Researcher: Which surface of the target, a FAS1-like dehydratase domain-containing protein from Paenibacillaceae, does this 64-residue minibinder cover?

The target sequence is: MNKIRFQVQLTTENIVQYAHSIASPLQRIGGAAVAPSTMPVTFWKTADVPWLPLKAAMIHGTQQFTYHAPLMAGMNLNCELSLVAVKHKAGRSGLLMFYTHSLICYHRDKPIAEAETVLIGRGEMI

The starting binder is: MIERKIEGELEAKSPLQAASQLEFALKEANGDKRPLKITIDIEELSDDGDNIKYKVTVNAVFED

Predicted complex (target, then binder):
């Protein structure tokens, strides 16, 4: 299965911690903290992702985020993470593997945010 | 739809920190509007143990 589902609770504390970790000023709408644009990359770091055996050794490549509404503190999101493509290229130090992921986050059954993340790792072909 | 691009080389503690710095510059140039879509391309150029140098390209799409 190349898809997993999980829930994310957006809290003010988590949003503030992430914003500080990337040296981003905290943004607010109506007093509620707004997640920085790149925060969805953190939503699946704790998830068990069966197709990425060496996730910690991966390098971030291209990331794309599409928003239908801002992600706000207090929201509970239902998320789906899918592996949608695996490609390889010969690199300077051997084979490079490109893993393209699609993340769709739902708030109250409506898609609110979508992300595409390409992770790059060293791979072996048999 | 209005597409804006910024790119540069900078030192940062992480690729996401580098991206955040350029994204904020782009948003300030566009009246602090929130983008509908953001694409970030990150290339690590060097690593000296304390800071890593990155080449970052940010493309954003804004509502008119």
């Amino acid at each position: 299965m190349n898809k997993i589902r999980f829930q994310v609770q957006l809290t003010t504390e988590n949003i503030v911690q992430y914003a500080h970790s990337i040296a981003s000023p905290l943004q607010r709408i109506g007093g509620a903290a707004v997640a920085p644009s790149t925060m969805p990359v953190t939503f699946w770091k704790t998830a068990d992702v069966p197709w990425l055996p060496l996730k910690a050794a991966m390098i971030h490549g291209t990331q794309q985020f599409t928003y239908h509404a801002p992600l706000m503190a207090g929201m509970n999101l239902n998320c789906e993470l899918s592996l949608v493509a695996v490609k390889h290229k010969a690199g300077r130090s051997g084979l490079l593997m490109f893993y393209t992921h699609s993340l769709i986050c739902y708030h109250r059954d409506k898609p609110i945010a979508e992300a595409e993340t390409v992770l790059i790792g060293r791979g072996e072909m048999i | 739809m209005i597409e804006r691009k910024i790119e540069g080389e900078l030192e940062a503690k992480s690729p996401l920190q580098a991206a955040s710095q350029l994204e904020f510059a782009l948003k300030e140039a566009n009246g602090d509007k929130r983008p509908l879509k953001i694409t970030i391309d990150i290339e690590e150029l060097s690593d000296d143990g304390d800071n890593i140098k990155y080449k970052v390209t940010v493309n954003a799409v804004f509502e008119d």

Modeller: It covers an exposed strand edge and the neighboring helices and loops. In the binder's second strand, L36, I38 and I40 form backbone hydrogen bonds with target Y67, F65 and Q63, respectively. Its first helix lies across target Y18, I22, A23, P25 and V41. All structures and effects on binding described here come from computation, not from experiment.

Researcher: The first step makes two replacements in the binder's helix, E23P and F24E. E23 hydrogen-bonds to target S37, and F24 rests on target P25. What happens?

Modeller: The pair is predicted to impair binding, and no reliable bound arrangement emerges. Proline lacks the backbone hydrogen that a helix needs and may distort this one, though losing the aromatic ring could also contribute. The starting design remains the running best.

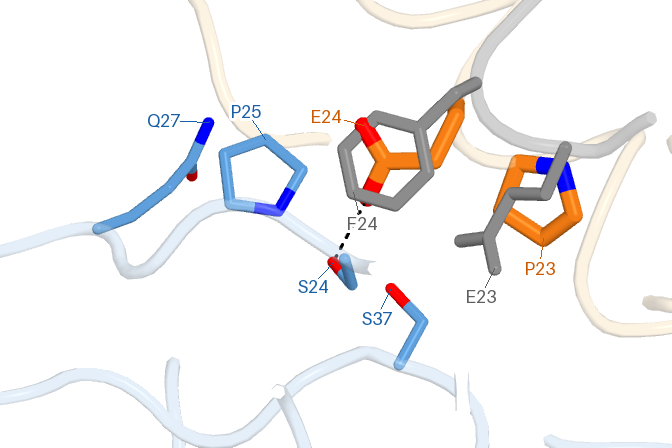
Binder E23P and F24E are shown near target P25 and S37, with old side chains gray, new ones orange and target residues blue. Each close-up shows one of several predicted models, with close polar atoms joined by dashes; the discussion ignores those that don't recur across predictions.

Researcher: What about I40R and D41V, in the strand? I40 pairs with target Q63, while D41 just grazes target T62.

Modeller: They are computed to be unfavorable, and the binder's placement becomes uncertain. A long, charged arginine may fit poorly where isoleucine sits, but its effect can't be separated from the valine's.

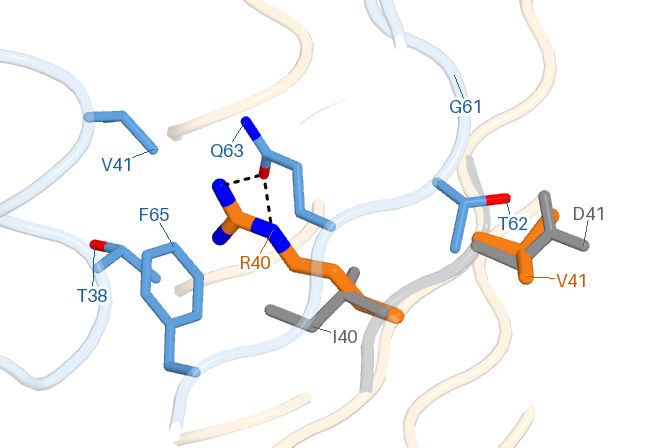
Binder I40R and D41V appear with target T38, T62, Q63 and F65.

Researcher: Next, I40N changes that same partner of target Q63, and I42S replaces a residue lightly touching target H60 and G61.

Modeller: This is predicted to impair binding, with no dependable complex to inspect. Exchanging hydrophobic, strand-favoring isoleucines for small polar residues may destabilize the pairing strand.

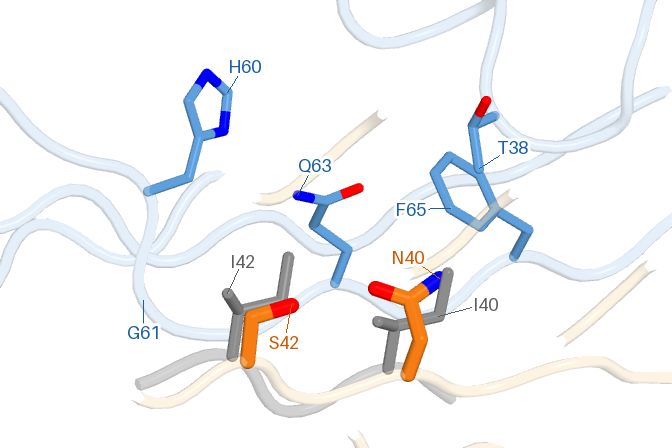
Binder I40N and I42S are drawn beside target H60, G61, Q63 and F65.

Researcher: How do R34M and L36Y fare? Loop residue R34 hydrogen-bonds to target Q27 and leans on P70, and binder L36 pairs with target Y67.

Modeller: Predicted binding is essentially unchanged, so neither is kept. M34 only brushes target Q27 and V34, while Y36 retains the pairing with target Y67. That bond uses the backbone, which may be why another side chain is tolerated.

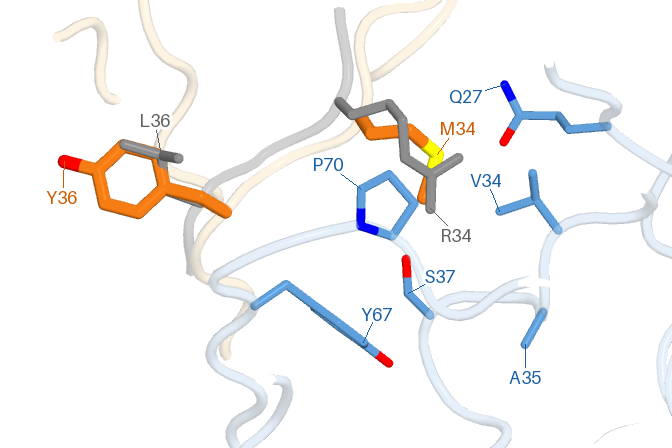
Binder R34M and L36Y are shown with target Q27, V34, Y67 and P70.

Researcher: And L36P with I40V, at the positions paired with target Y67 and Q63?

Modeller: That combination is computed to be unfavorable, and the binder can't be placed with confidence. Proline cannot donate a backbone hydrogen bond and probably disturbs the pairing, although the smaller valine may cost something too.

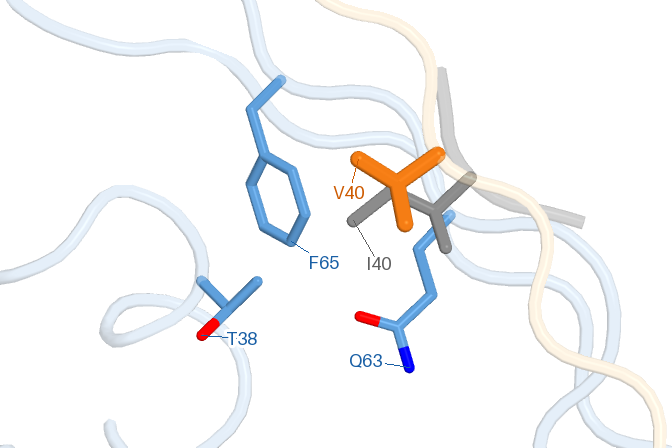
Binder I40V is laid onto the earlier design's pose, near target T38, Q63 and F65.

Researcher: F24Y alters the ring against target P25, and I42R the residue skimming target H60 and G61. What follows?

Modeller: There is little net change in predicted binding. R42 hydrogen-bonds to the backbone of target H60, but Y24 has no lasting contact. Binder Q17 loses target I22, while E23 gains it and moves its hydrogen bond to the backbone of target S37. These gains and losses may cancel.

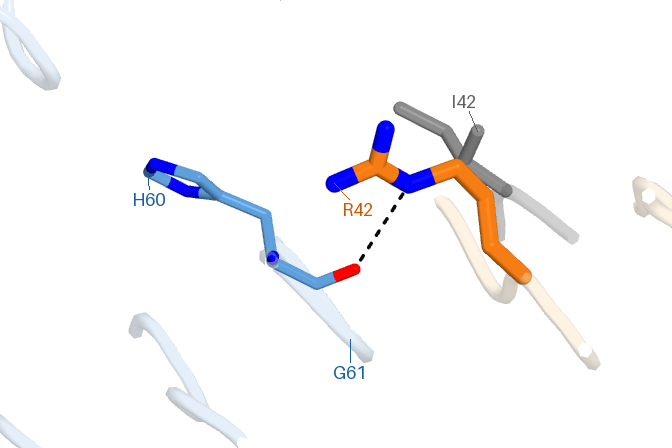
Binder I42R appears beside target H60 and G61.

Researcher: Suppose F24Y, at the contact with target P25, comes instead with I38V, where the binder pairs with target F65?

Modeller: The computed effect is about neutral, leaving the start as the running best. The binder shifts so that V38 pairs with target Y67. Y24 again finds no stable partner, and E23 settles against target S37, while Q17 loses target I22 and T39 its hydrogen bond to target Q64. The strand edge seems to allow another alignment.

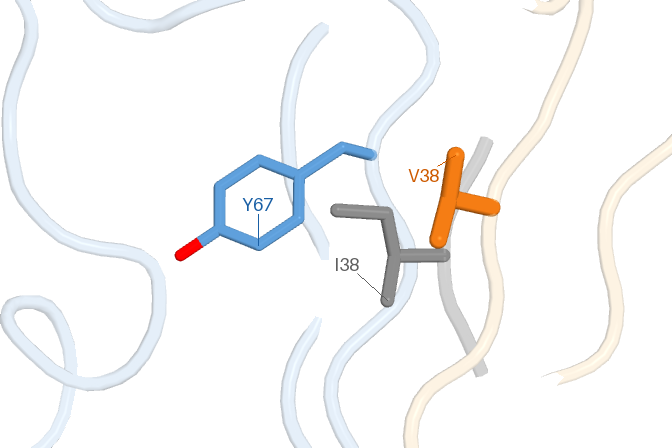
Binder I38V is shown with target Y67, the old binder laid onto the new pose.

Researcher: Then come D32G and I42P. Loop residue D32 has no persistent target contact, and I42 only skims target H60 and G61.

Modeller: Together they are predicted to improve binding greatly, and this becomes the running best. The contacts don't explain it: G32 just brushes target Q27, and P42 skims the same residues as before. Glycine might ease a loop turn, or proline might restrain the strand, but neither can be credited alone.

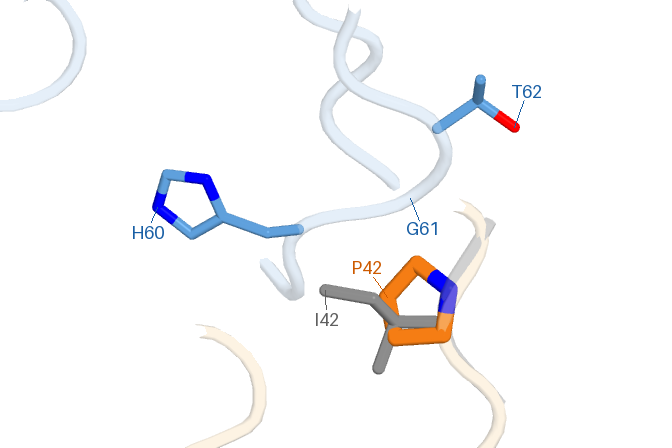
Binder I42P is drawn with target H60, G61 and T62.

Researcher: In that design, S20 touches target I22 and hydrogen-bonds to its backbone, and D41 hydrogen-bonds to target T62. What do S20Q and D41Q do?

Modeller: They are computed to be unfavorable and are dropped. Q20 still touches target I22 but bonds to S37 and T38 instead, and Q41 loses the bond to target T62. Packing also rearranges, with gains for binder L16 and I40 and losses for Q17 and I38. The new interactions apparently don't make up for the old.

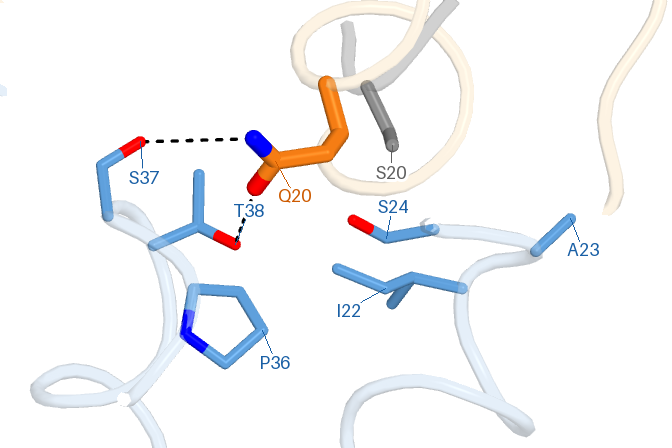
Binder S20Q appears among target I22, A23, S37 and T38.

Researcher: What of P35F and I40Q? P35, in the loop, lightly contacts target S37 and Y67, and I40 pairs with target Q63.

Modeller: This step is predicted to impair binding severely. Yet F35 lies against target S37 and Y67, Q40 keeps the pairing, and R34 gains a bond to the backbone of target H68. The contacts don't account for the loss, which may reflect a loop deprived of proline's rigidity or a polar side chain at position 40.

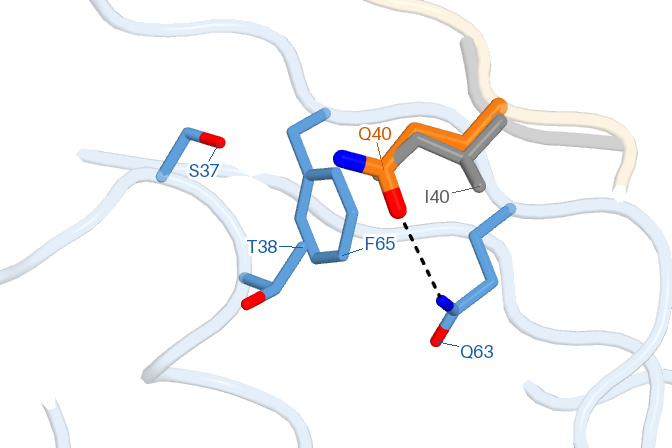
Binder I40Q is shown near target S37, T38, Q63 and F65.

Researcher: Now take K37Q and I40H, where K37 lies against target Q64 and I40 pairs with target Q63.

Modeller: They are computed to be strongly unfavorable. Q37 keeps its contact and adds a hydrogen bond to target T66, and H40 stays paired, but D41 loses its bond to target T62. With the pairing intact, one plausible cause is that histidine suits this spot less well than isoleucine.

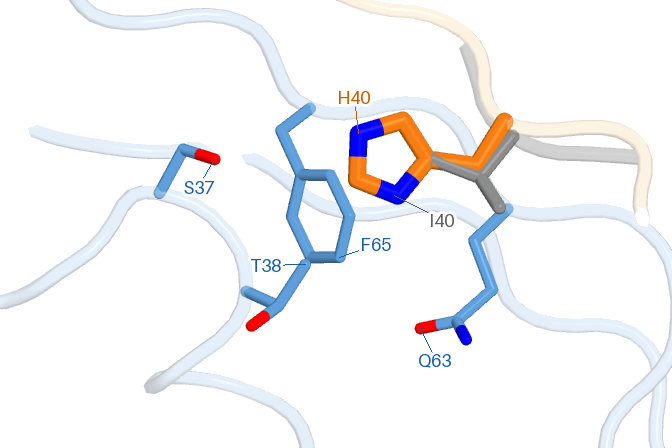
Binder I40H is drawn beside target S37, T38, Q63 and F65.

Researcher: How about Q17W and P35W? Helix residue Q17 rests on target I22 and A23, and P35 grazes target S37 and Y67.

Modeller: The tryptophans are predicted to impair binding greatly, leaving no trustworthy bound structure. Their bulk may be hard to accommodate at either site.

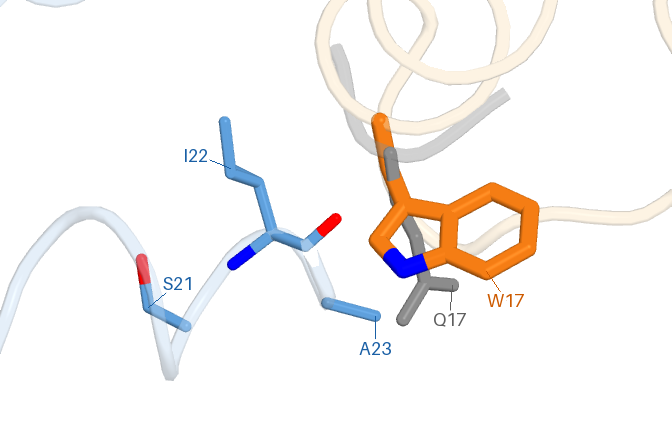
Binder Q17W appears with target S21, I22 and A23.

Researcher: Next are S20N and I38L. S20 contacts target I22 and bonds to its backbone, while I38 both pairs with and leans against target F65.

Modeller: These are computed to be favorable and join G32 and P42 in the running best. N20 hydrogen-bonds to the backbones of target I22 and A23 and to S24, nestling against I22 and S24. L38 keeps its pairing but loses the packing against target F65, and I40 gains packing against target Q63. Asparagine, shorter than glutamine, may hold its amide at a suitable distance for this target loop, although leucine could share the credit.

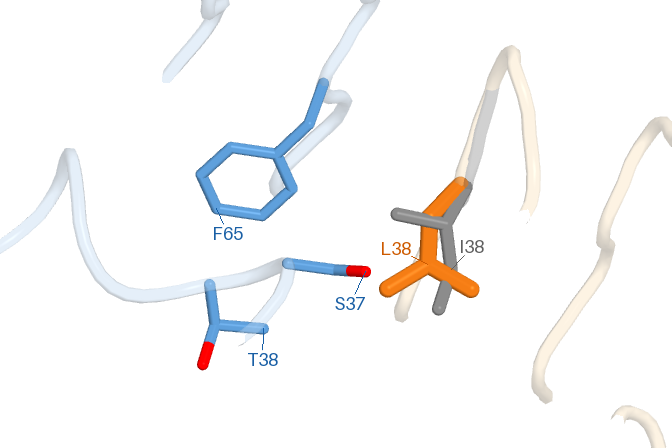
Binder I38L is shown with target S37, T38 and F65.

Researcher: From there, what do I40Y and D41Q give? I40 now pairs with and rests on target Q63, and D41 only brushes target T62.

Modeller: They are predicted to impair binding. Y40 stays paired and spreads over target T38, Q63 and F65, while Q41 remains marginal. The contacts offer no clear cause, but accommodating the larger ring may bring strain.

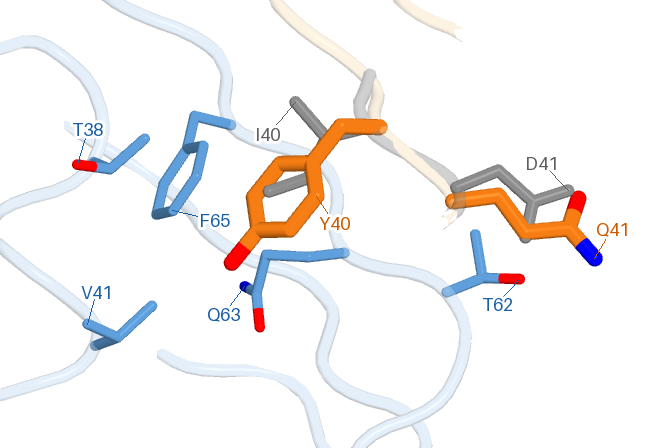
Binder I40Y and D41Q are drawn with target T38, T62, Q63 and F65.

Researcher: And E28A with D41E? E28, in the helix, has no regular target partner, and D41 grazes target T62.

Modeller: Predicted binding stays about level, so the running best stands. A28 makes no lasting contact either. The longer E41 reaches target T62 more fully, apparently to little benefit.

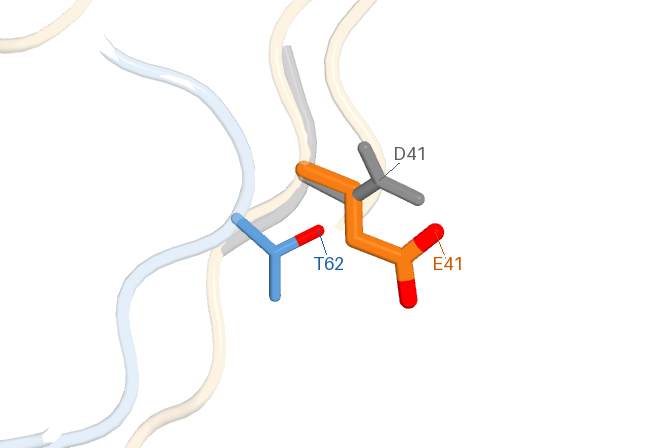
Binder D41E appears beside target T62.

Researcher: Q17L changes the residue on target I22 and A23, and Q21E a helix residue without stable target contact. What is the result?

Modeller: The pair is computed to be highly unfavorable. L17 keeps target I22 but loses A23, and E21 stays unengaged. Binder P42 gains packing against target G61, while I40 loses it against target Q63. Glutamine may fit this patch better than branched leucine, though the added negative charge could also matter.

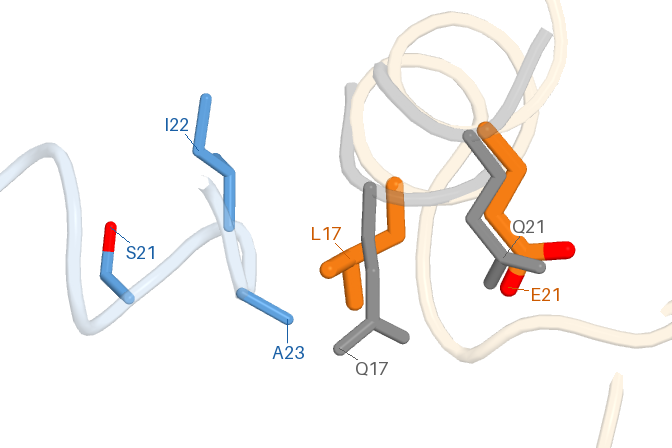
Binder Q17L and Q21E are shown near target S21, I22 and A23.

Researcher: What if D41E, at the light contact with target T62, accompanies N30M, at a loop position with no consistent target contact?

Modeller: No appreciable change in binding is predicted, and neither is carried forward. E41 again lies against target T62 and M30 finds no partner, suggesting that both are peripheral.

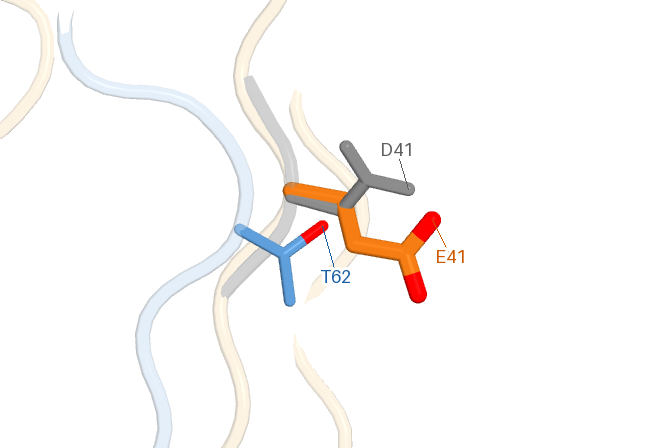
Binder D41E is drawn with target T62.

Researcher: Consider Q17L with R34K. Q17 sits on target I22 and A23, and in the running best R34 lies across target Q27, I29 and P70.

Modeller: This is predicted to impair binding sharply. L17 again loses target A23, K34 trades arginine's contacts for target V34, and P42 gains packing against target G61. Both steps containing Q17L fare very poorly, which casts suspicion on leucine without isolating it.

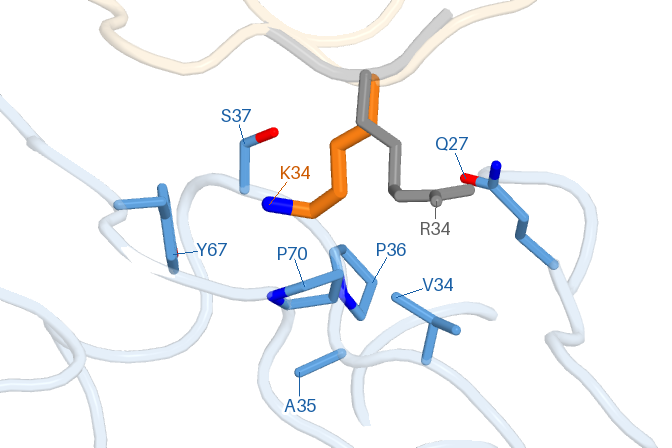
Binder R34K appears among target Q27, V34, Y67 and P70.

Researcher: What about L16Y and G32S? Helix residue L16 now rests on target T38, and G32 brushes target Q27.

Modeller: Computed binding is much the same, so they aren't kept. Y16 contacts target T38, V41 and Q63 and hydrogen-bonds to H60 and Q63. However, S32 has no lasting contact, and I40 loses its packing against target Q63. Losing glycine may offset a gain from tyrosine, or the new bonds may merely replace bonds to water.

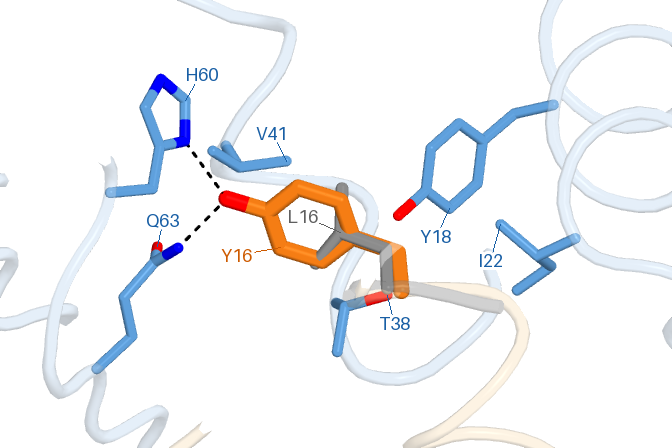
Binder L16Y is shown with target T38, V41, H60 and Q63.

Researcher: Which design is best overall?

Modeller: The one carrying S20N, D32G, I38L and I42P. Together these are predicted to improve binding greatly over the start, and the interface is modelled with confidence.

Its sequence is: MIERKIEGELEAKSPLQAANQLEFALKEANGGKRPLKLTIDPEELSDDGDNIKYKVTVNAVFED

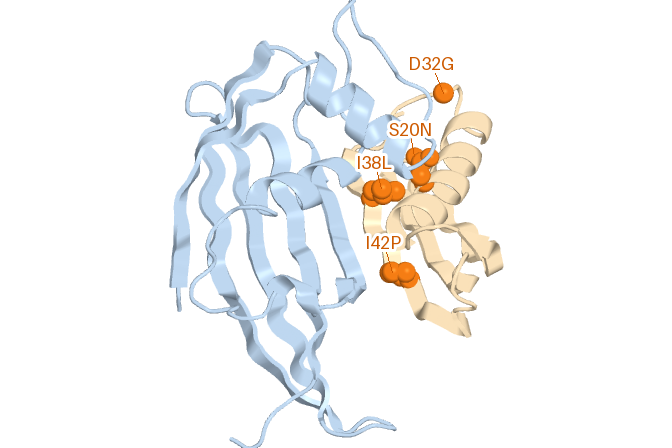
The whole final complex is shown with the target pale blue, the binder pale orange and side chains that differ from the start as orange spheres.

Researcher: So what does this target want from a binder?

Modeller: The predictions favor a strand whose positions 36, 38 and 40 pair with the backbone of target Y67, F65 and Q63, with binder K37 and T39 engaging target Q64. They favor hydrophobic side chains at the pairing positions: leucine or tyrosine at 36, leucine at 38 alongside N20, and isoleucine at 40, where every alternative appears in an unfavorable pair.

In the helix, they favor L16 against target T38, Q17 on target I22 and A23, a short amide at 20 bonding to target I22 through S24, and E23 bonding to target S37. Binder R34 covers target Q27, I29 and P70, though methionine is tolerated there in the starting design. Glycine at 32 with proline at 42 is strongly favored despite little contact.

They argue against proline at binder positions 23 or 36, large aromatics at 35, and replacing Q17 or I40. Since the replacements all come in pairs, these individual preferences are inferences, and extra contacts alone don't guarantee better predicted binding.